The target is proteophosphoglycan from Alphaproteobacteria.

Target sequence: MHITRDGTWHYRGSPIGRKSIVKLFSTVLKLDSEGQYWLETPVERGRIDVEDVPFTAVELDVTGQGRNQRLIFRTNLDEVVTAGPEHSLRVAFDESSGEPSPYVHLRDGLEALLTRAVYYQLAELTVDNPDTGLLGVWSDGVFFALEADEGLVRT

Starting nanobody, numbered sequentially along its chain: EVQLVESGGGLVKPGGSLRLSCAASGFTVSNYIMFWFRQAPGKEREFVSAIIPDGSTDYADSVKGRFTISRDNAKNSLYLQMNSLRAEDTAVYYCVTLKLHGGDFEFYWGQGTLVTVSS

Co-folded model of the target and the binder:
Amino acid sequence: MHITRDGTWHYRGSPIGRKSIVKLFSTVLKLDSEGQYWLETPVERGRIDVEDVPFTAVELDVTGQGRNQRLIFRTNLDEVVTAGPEHSLRVAFDESSGEPSPYVHLRDGLEALLTRAVYYQLAELTVDNPDTGLLGVWSDGVFFALEADEGLVRT
Amino acid sequence: EVQLVESGGGLVKPGGSLRLSCAASGFTVSNYIMFWFRQAPGKEREFVSAIIPDGSTDYADSVKGRFTISRDNAKNSLYLQMNSLRAEDTAVYYCVTLKLHGGDFEFYWGQGTLVTVSS
Repeated sequence: MHITRDGTWHYRGSPIGRKSIVKLFSTVLKLDSEGQYWLETPVERGRIDVEDVPFTAVELDVTGQGRNQRLIFRTNLDEVVTAGPEHSLRVAFDESSGEPSPYVHLRDGLEALLTRAVYYQLAELTVDNPDTGLLGVWSDGVFFALEADEGLVRT
Repeated sequence: EVQLVESGGGLVKPGGSLRLSCAASGFTVSNYIMFWFRQAPGKEREFVSAIIPDGSTDYADSVKGRFTISRDNAKNSLYLQMNSLRAEDTAVYYCVTLKLHGGDFEFYWGQGTLVTVSS
């Protein structure tokens, strides 16, 4: 069983087309401390291959303004999270191309990759953090940097 | 050896009820994700319902409110209570589980039981 970068689950090389089945599998999906993904039941666990992260964030809803802004993401499996203290937003940059890969934390180390459309929406909300000088976004009282770490990156 | 044997299919009038059973052997039903699937003539197999080890359930939209999945751990059996049956519910119904085999998860299918809804 295999999950591609777009969040599609495959069985024997074919997409699993039933969203309800994939949602059920996602409830027993685990990430261990070694970075391996598992489907885990009370009596067995089997490793599954995940190309990048197991979910995609396919919608962004924005409420409030400034430091009161809330960035509300919905995943391809209809999980909804607000970026903030409980759900971090991070950007990884490809070493060769510099291409950004933006992620939002869901639960238990599981993450969703933002679609291009969602990332472009997010990029339009970018502001300077006056305390750090980094470009990023506010959500739920937390600032998330969206630019590459060049010596002023903050956690 | 994993075995799934469905029973309880038959002919029923629209608006009627049936209860399907699945006797499982070679594994404990309550520890696995259990499914009902169905296949109407000339159509692809489609999801009907599931129950996971913690007892949470899910249903296809077309059967929500009419069908109820359950299990009996003492009998190691899975059930589908089908109420308010319609002509479009006519299909072969399959009991299905997902189990690890040779390091990969595999679907295991029963032989099916035929349900015909007809006046």

All structures and outcomes here are computed predictions, with no experimental check.

The first mutant, F35Y, is predicted to be harmful relative to the starting design, which remains the current lead. The binder's Phe35, in CDR1, rests against target Phe25, whereas tyrosine only grazes Phe25 and Leu24. Binder Glu106 also loses its hydrogen bond to target Tyr11. The added hydroxyl probably fits poorly against this nonpolar patch.

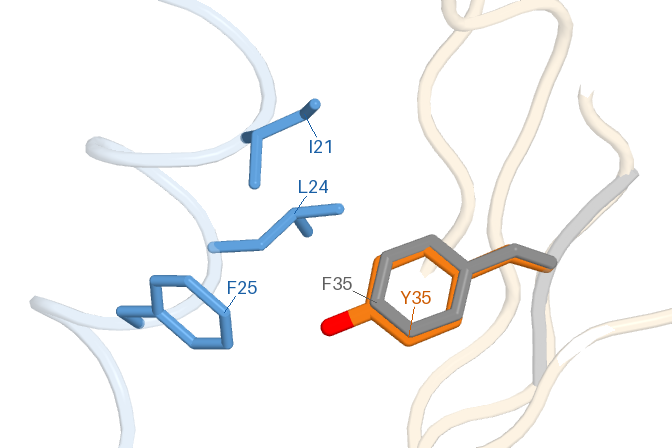
F35Y is shown with the old side chain in gray, the new one in orange, and target Ile21, Leu24 and Phe25 in blue. Each close-up shows one of several predicted models, with close polar atoms joined by dashes; the discussion ignores those that don't recur across predictions.

F35W+D58R+F105L is far less likely to bind, by the model. It enlarges the ring facing target Phe25, reverses a CDR2 charge near target Ser20, and removes the CDR3 ring lying on target Leu39 and Gly46. The mutant cannot be placed reliably on the target, so there are no new contacts to explain the drop.

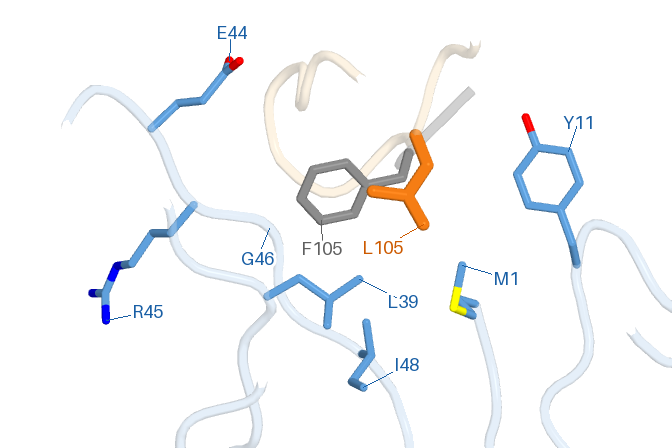
F105L is shown with target residues including Leu39, Glu44 and Gly46.

For I33K+D58I+F105A, the predicted effect is strongly negative. A charge replaces the CDR1 isoleucine that meets target Phe25, binder position 58 turns nonpolar, and alanine replaces the ring over target Leu39 and Gly46. Loss of hydrophobic contact is a plausible cause, but the modelled complex is too uncertain to confirm it.

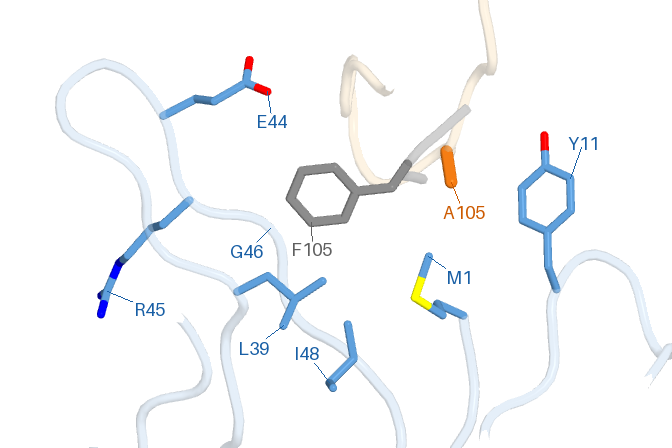
F105A is laid onto the earlier design's pose, near target Leu39, Glu44 and Gly46.

I33V+K99G+L100K is predicted to be very damaging. In the current lead, Ile33 touches target Phe25, while in CDR3 Lys99 brushes target Glu44 and the Leu100 backbone hydrogen-bonds to it. No dependable binding geometry emerges for the mutant. Glycine may loosen the loop, though the shorter side chain at 33 or the charge at 100 could matter as much.

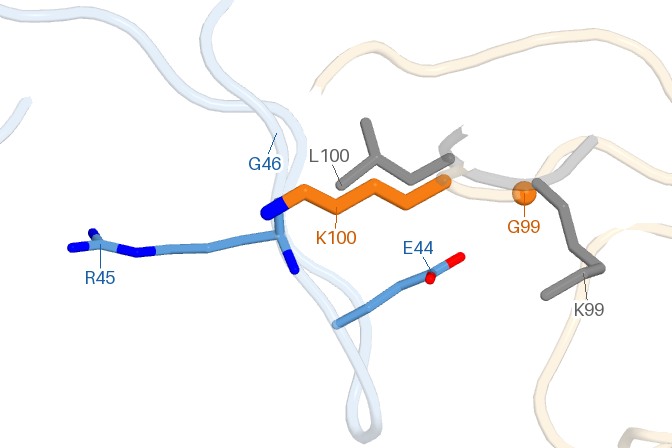
L100K and K99G appear beside target Glu44, Arg45 and Gly46.

Y32L+F105M+F107M is inferior by the score. Binder residue 32, in CDR1, shifts from target Val43 to Glu44, and Met105 still covers target Leu39 and Gly46. In CDR3, Phe107 lies against target Tyr11 and Phe25 and makes a backbone hydrogen bond to Tyr11, but Met107 only skims that tyrosine. Gains elsewhere, including a salt bridge from binder Lys99 to target Glu44, apparently do not make up for the missing rings.

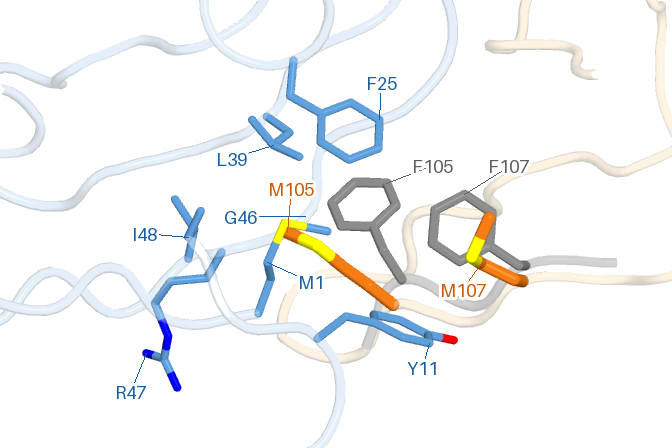
F105M and F107M are drawn with target Tyr11, Phe25, Leu39 and Gly46.

The model rates K99M+D104N+F107I less likely to bind. These CDR3 mutations neutralize Lys99 and Asp104, which have little or no contact in the current lead, and remove the ring that meets target Tyr11 and Phe25. That ring may be the important loss, but the mutant's placement is too doubtful to tell.

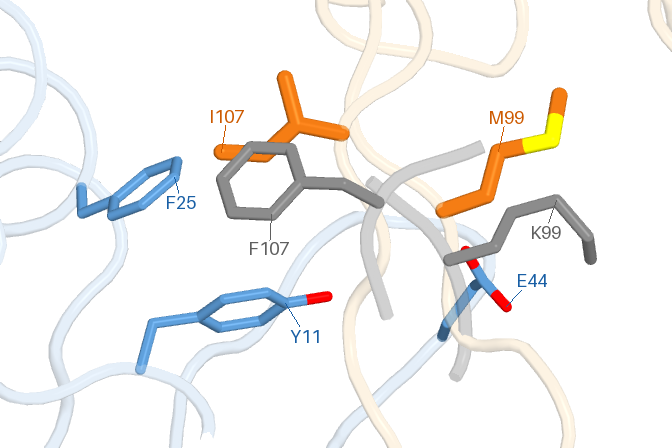
F107I and K99M are shown near target Tyr11, Phe25 and Glu44.

I52N+D58N+L98V has a negative predicted effect. In CDR2, Asn52 keeps isoleucine's contact with target Leu24 and adds hydrogen bonds to that residue's backbone and to Thr27, while Asn58 settles against target Ser20 and Leu24. In CDR3, however, Val98 no longer reaches target Met1 and Phe25. Binder Glu106 and Phe107 lose their hydrogen bonds to target Tyr11, and the salt bridge to target Arg12 passes from Glu106 to Asp104. The CDR3 losses seem to outweigh the new polar contacts.

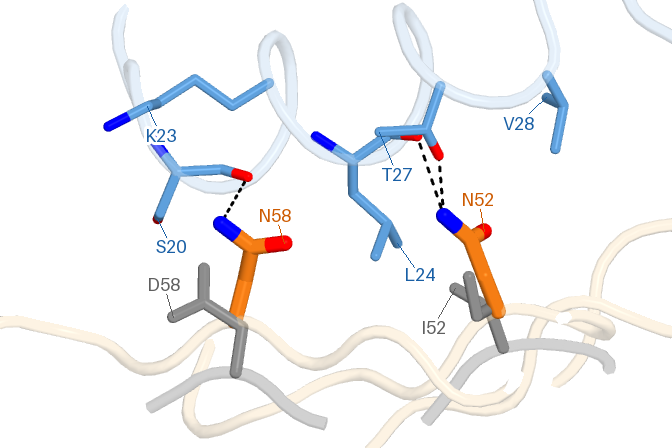
I52N and D58N appear with target Ser20, Leu24 and Thr27.

F105W is predicted to be helpful and becomes the current lead. Tryptophan keeps phenylalanine's contacts with target Leu39 and Gly46, extends to Glu44, and hydrogen-bonds to the Gly46 backbone. Binder Lys99 also gains a salt bridge to target Glu44. Glycine leaves the target's strand open to approach, which probably suits a broad, flat ring carrying its own hydrogen-bond donor.

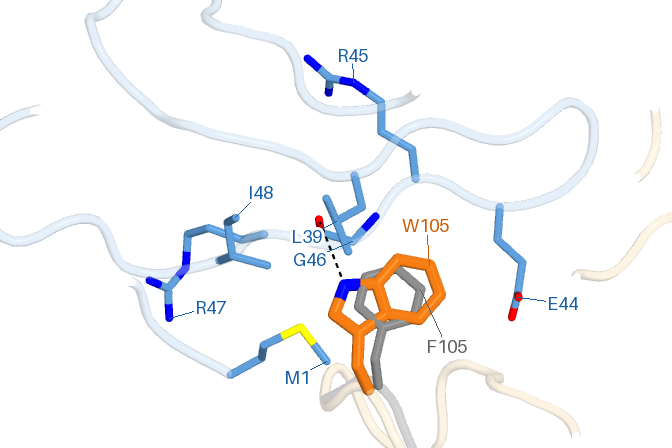
F105W is shown with target Leu39, Glu44 and Gly46.

Y32F+I33P+F35L, all in CDR1, is predicted to be harmful. Phe32 preserves the contacts with target Val43 and Glu44, and Pro33 still meets target Phe25. The visible loss is at binder position 35, where phenylalanine now engages target Ile21 and Phe25 but leucine hardly reaches Ile21. This suggests that the ring matters, although proline could carry its own backbone cost.

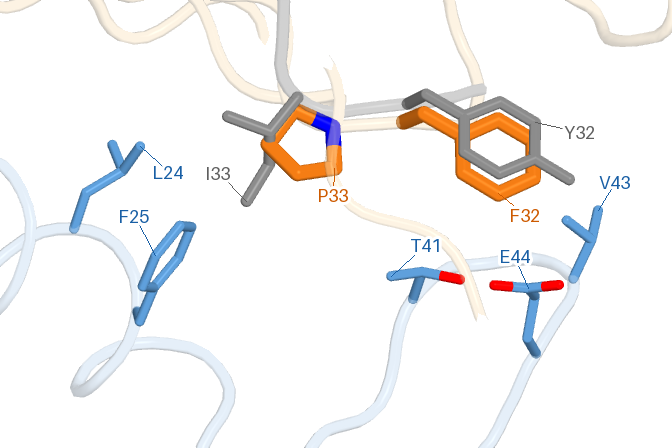
Y32F and I33P are drawn near target Phe25, Val43 and Glu44.

By the score, N31E+W105M+F107Y is far inferior. Glu31, in CDR1, touches target Val43 as asparagine does. Met105 gains a backbone hydrogen bond to target Tyr11 but gives up tryptophan's contact with target Glu44 and its bond to Gly46. Binder Tyr107 and Ile33 both lose target Phe25, and the Lys99 salt bridge disappears. A poorer fit to both strand and helix may account for the size of the drop.

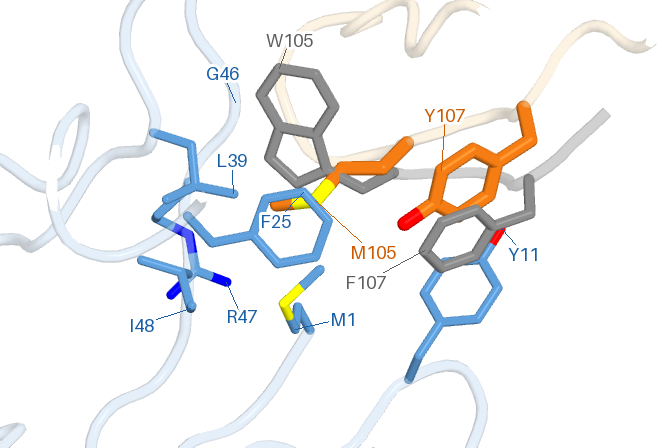
W105M and F107Y appear with target Tyr11, Phe25, Leu39 and Gly46.

N31G+F35Y+I52L is predicted to be damaging. Leu52 keeps the contact with target Leu24, but Gly31 has no side chain to lay against target Val43. Tyr35 again makes only glancing contact with the helix, binder Ile33 comes away from target Phe25, and Lys99 loses its salt bridge. The result agrees with that of F35Y alone, though the other mutations may contribute.

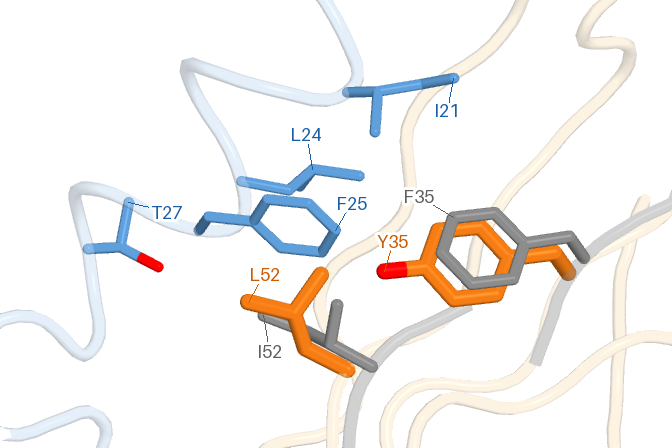
F35Y and I52L are shown beside target Ile21, Leu24, Phe25 and Thr27.

N31L+I33Y+I52W is predicted to be tolerated, with no clear gain, so the current lead stays. Leu31 and Trp52 keep the existing contacts with target Val43 and Leu24, respectively. Tyr33 spreads from target Phe25 onto Leu24 and Thr41, and binder Asp58 and Tyr59 add hydrogen bonds to target Ser20 and Arg18. There seems to be room for larger side chains here, but the contacts do not explain the lack of benefit.

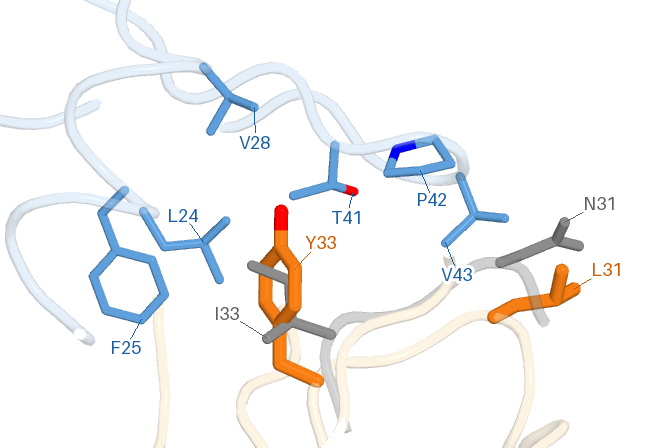
I33Y and N31L are drawn with target Leu24, Phe25, Thr41 and Val43.

The predicted effect of S56Y is neutral, and the mutant is not kept. Ser56, in CDR2, has no lasting contact, whereas tyrosine reaches target Leu24. Binder Asp58 gains a hydrogen bond to target Ser20, while framework Phe37 loses target Ile21. These changes along the helix may roughly cancel.

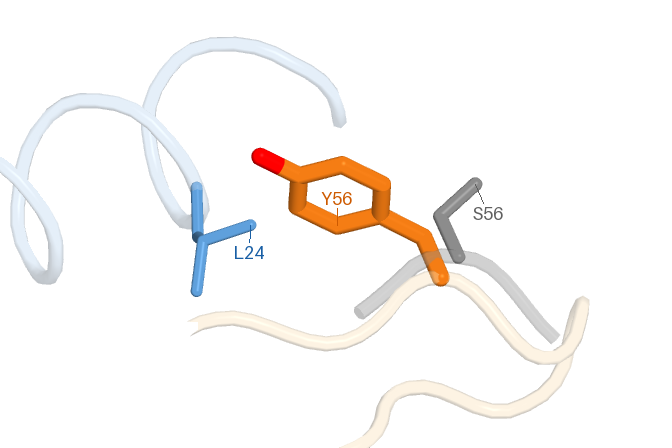
S56Y is shown next to target Leu24.

N31L+S56Y+D58E is predicted to be advantageous, and all three mutations join F105W in the current lead. Leu31 covers target Pro42 as well as Val43, a nonpolar pair that should suit leucine. Tyr56 lies on target Leu24 and Thr27, and the longer Glu58 fits against target Ser20 and Leu24. Binder Ile33 adds target Leu24 and Thr41, while losses include the Lys99 salt bridge and the Glu106 hydrogen bond. N31L and S56Y each appear in an earlier neutral mutant, so the gain may come from D58E or from the combination.

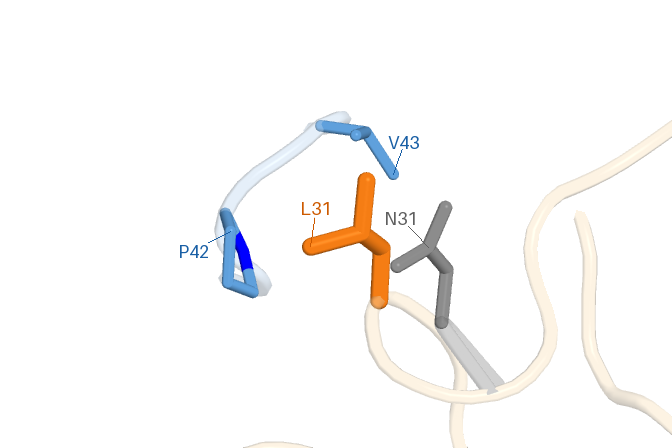
N31L appears beside target Pro42 and Val43.

With Y32W+Y56P+L100D, binding is much less likely, by the model. Pro56 gives up target Leu24 and Thr27, and binder Ile33 loses Leu24 and Phe25 on the same helix. Trp32 retains target Val43 but not Glu44. Asp100 keeps the backbone hydrogen bond to target Glu44 without leucine's packing against it, and the nearby negative charges may repel.

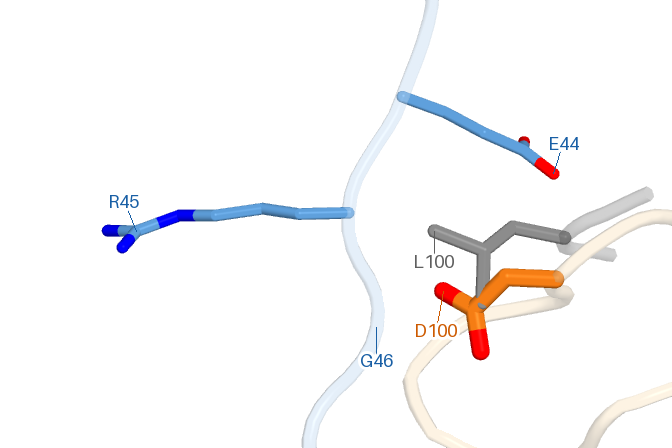
L100D is drawn with target Glu44, Arg45 and Gly46.

Y32A+F35V+F107M scores as inferior to the current lead. Ala32 loses target Val43 and Glu44, Val35 touches target Ile21 instead of Phe25, and binder Ile33 parts from target Leu24 and Phe25. Met107, in contrast, keeps target Tyr11, adds a backbone hydrogen bond to it and reaches Phe25. The contacts therefore point toward the smaller CDR1 side chains, without isolating either.

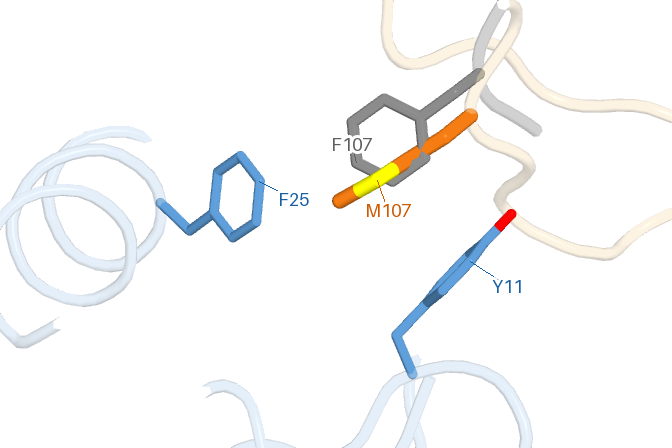
F107M is shown with target Tyr11 and Phe25.

Y32N+I52A+L98F is superior by the score and is carried forward as the current lead. Where Leu98 meets only target Phe25, Phe98 also reaches target Met1 and Tyr11, plausibly filling out an aromatic cluster. Ala52 still touches target Leu24, and binder Glu58 gains a hydrogen bond to target Ser20. The gain comes even though Asn32 largely withdraws from target Val43 and Glu44 and Trp105 loses its bond to target Gly46. Phe98 is a tempting explanation, but it is not tested alone.

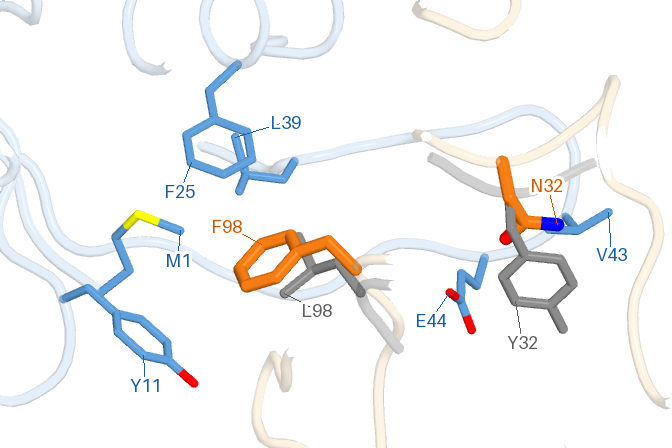
L98F and Y32N appear with target Met1, Tyr11, Phe25, Val43 and Glu44.

P53G+Y59F+F107A is predicted to be severely harmful. In CDR2, Gly53 loses proline's contacts with target Thr41 and Pro42, while Phe59, like tyrosine, only brushes target Ser20. Ala107 loses target Phe25 and scarcely reaches Tyr11. Binder Ile33, Ala52 and Phe98 also shed contacts, suggesting that removing rings from separate loops loosens the wider interface.

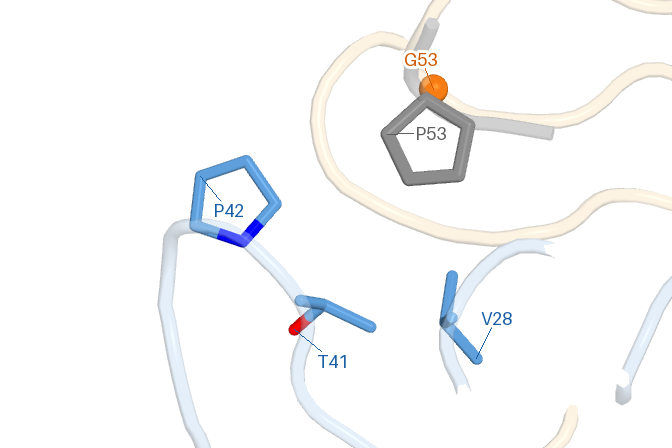
P53G is drawn near target Val28, Thr41 and Pro42.

The best design overall is N31L+Y32N+I52A+S56Y+D58E+L98F+F105W. By the model, it is far more likely to bind than the starting nanobody, and its interface is predicted with confidence.

Final sequence: EVQLVESGGGLVKPGGSLRLSCAASGFTVSLNIMFWFRQAPGKEREFVSAIAPDGYTEYADSVKGRFTISRDNAKNSLYLQMNSLRAEDTAVYYCVTFKLHGGDWEFYWGQGTLVTVSS

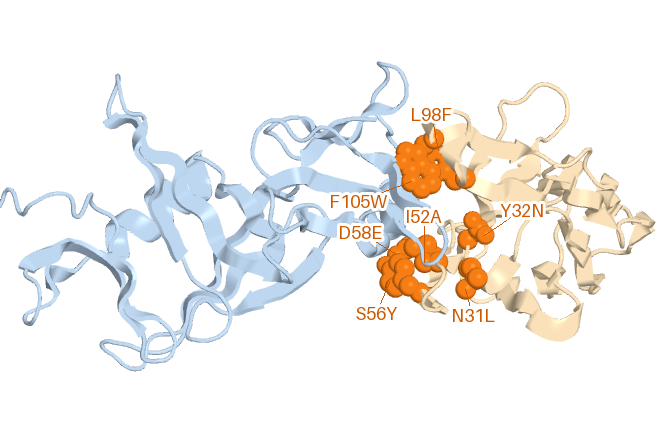
The whole final complex is shown with the target in pale blue, the binder in pale orange, and side chains that differ from the start as orange spheres.

The predictions favor a binder that surrounds target Phe25 and Tyr11 with nonpolar, mostly aromatic side chains: Ile33, Phe35, Phe98 and Phe107. Over target Leu39 and Gly46 they prefer Trp105, the only gain traced to a single mutation. Beside it, binder Leu100 makes a backbone hydrogen bond to target Glu44, and Lys99 and Glu106 form salt bridges with target Glu44 and Arg12.

Along the target helix from Ser20 to Thr27, the favored design uses framework Phe37 and Phe47 together with Tyr56 and Glu58. Its nonpolar Leu31 and Pro53 cover target Thr41 to Val43. Binder position 52 appears permissive in size, and position 32 need not be aromatic.

The predictions argue against replacing binder Phe35, even with tyrosine. On the weaker evidence of combined mutations, they also disfavor smaller side chains at binder positions 98 and 105, replacement of Phe107 or Pro53, and a charge at 33 or 100. Extra hydrogen bonds do not reliably improve predicted binding, particularly when hydrophobic packing is lost in exchange.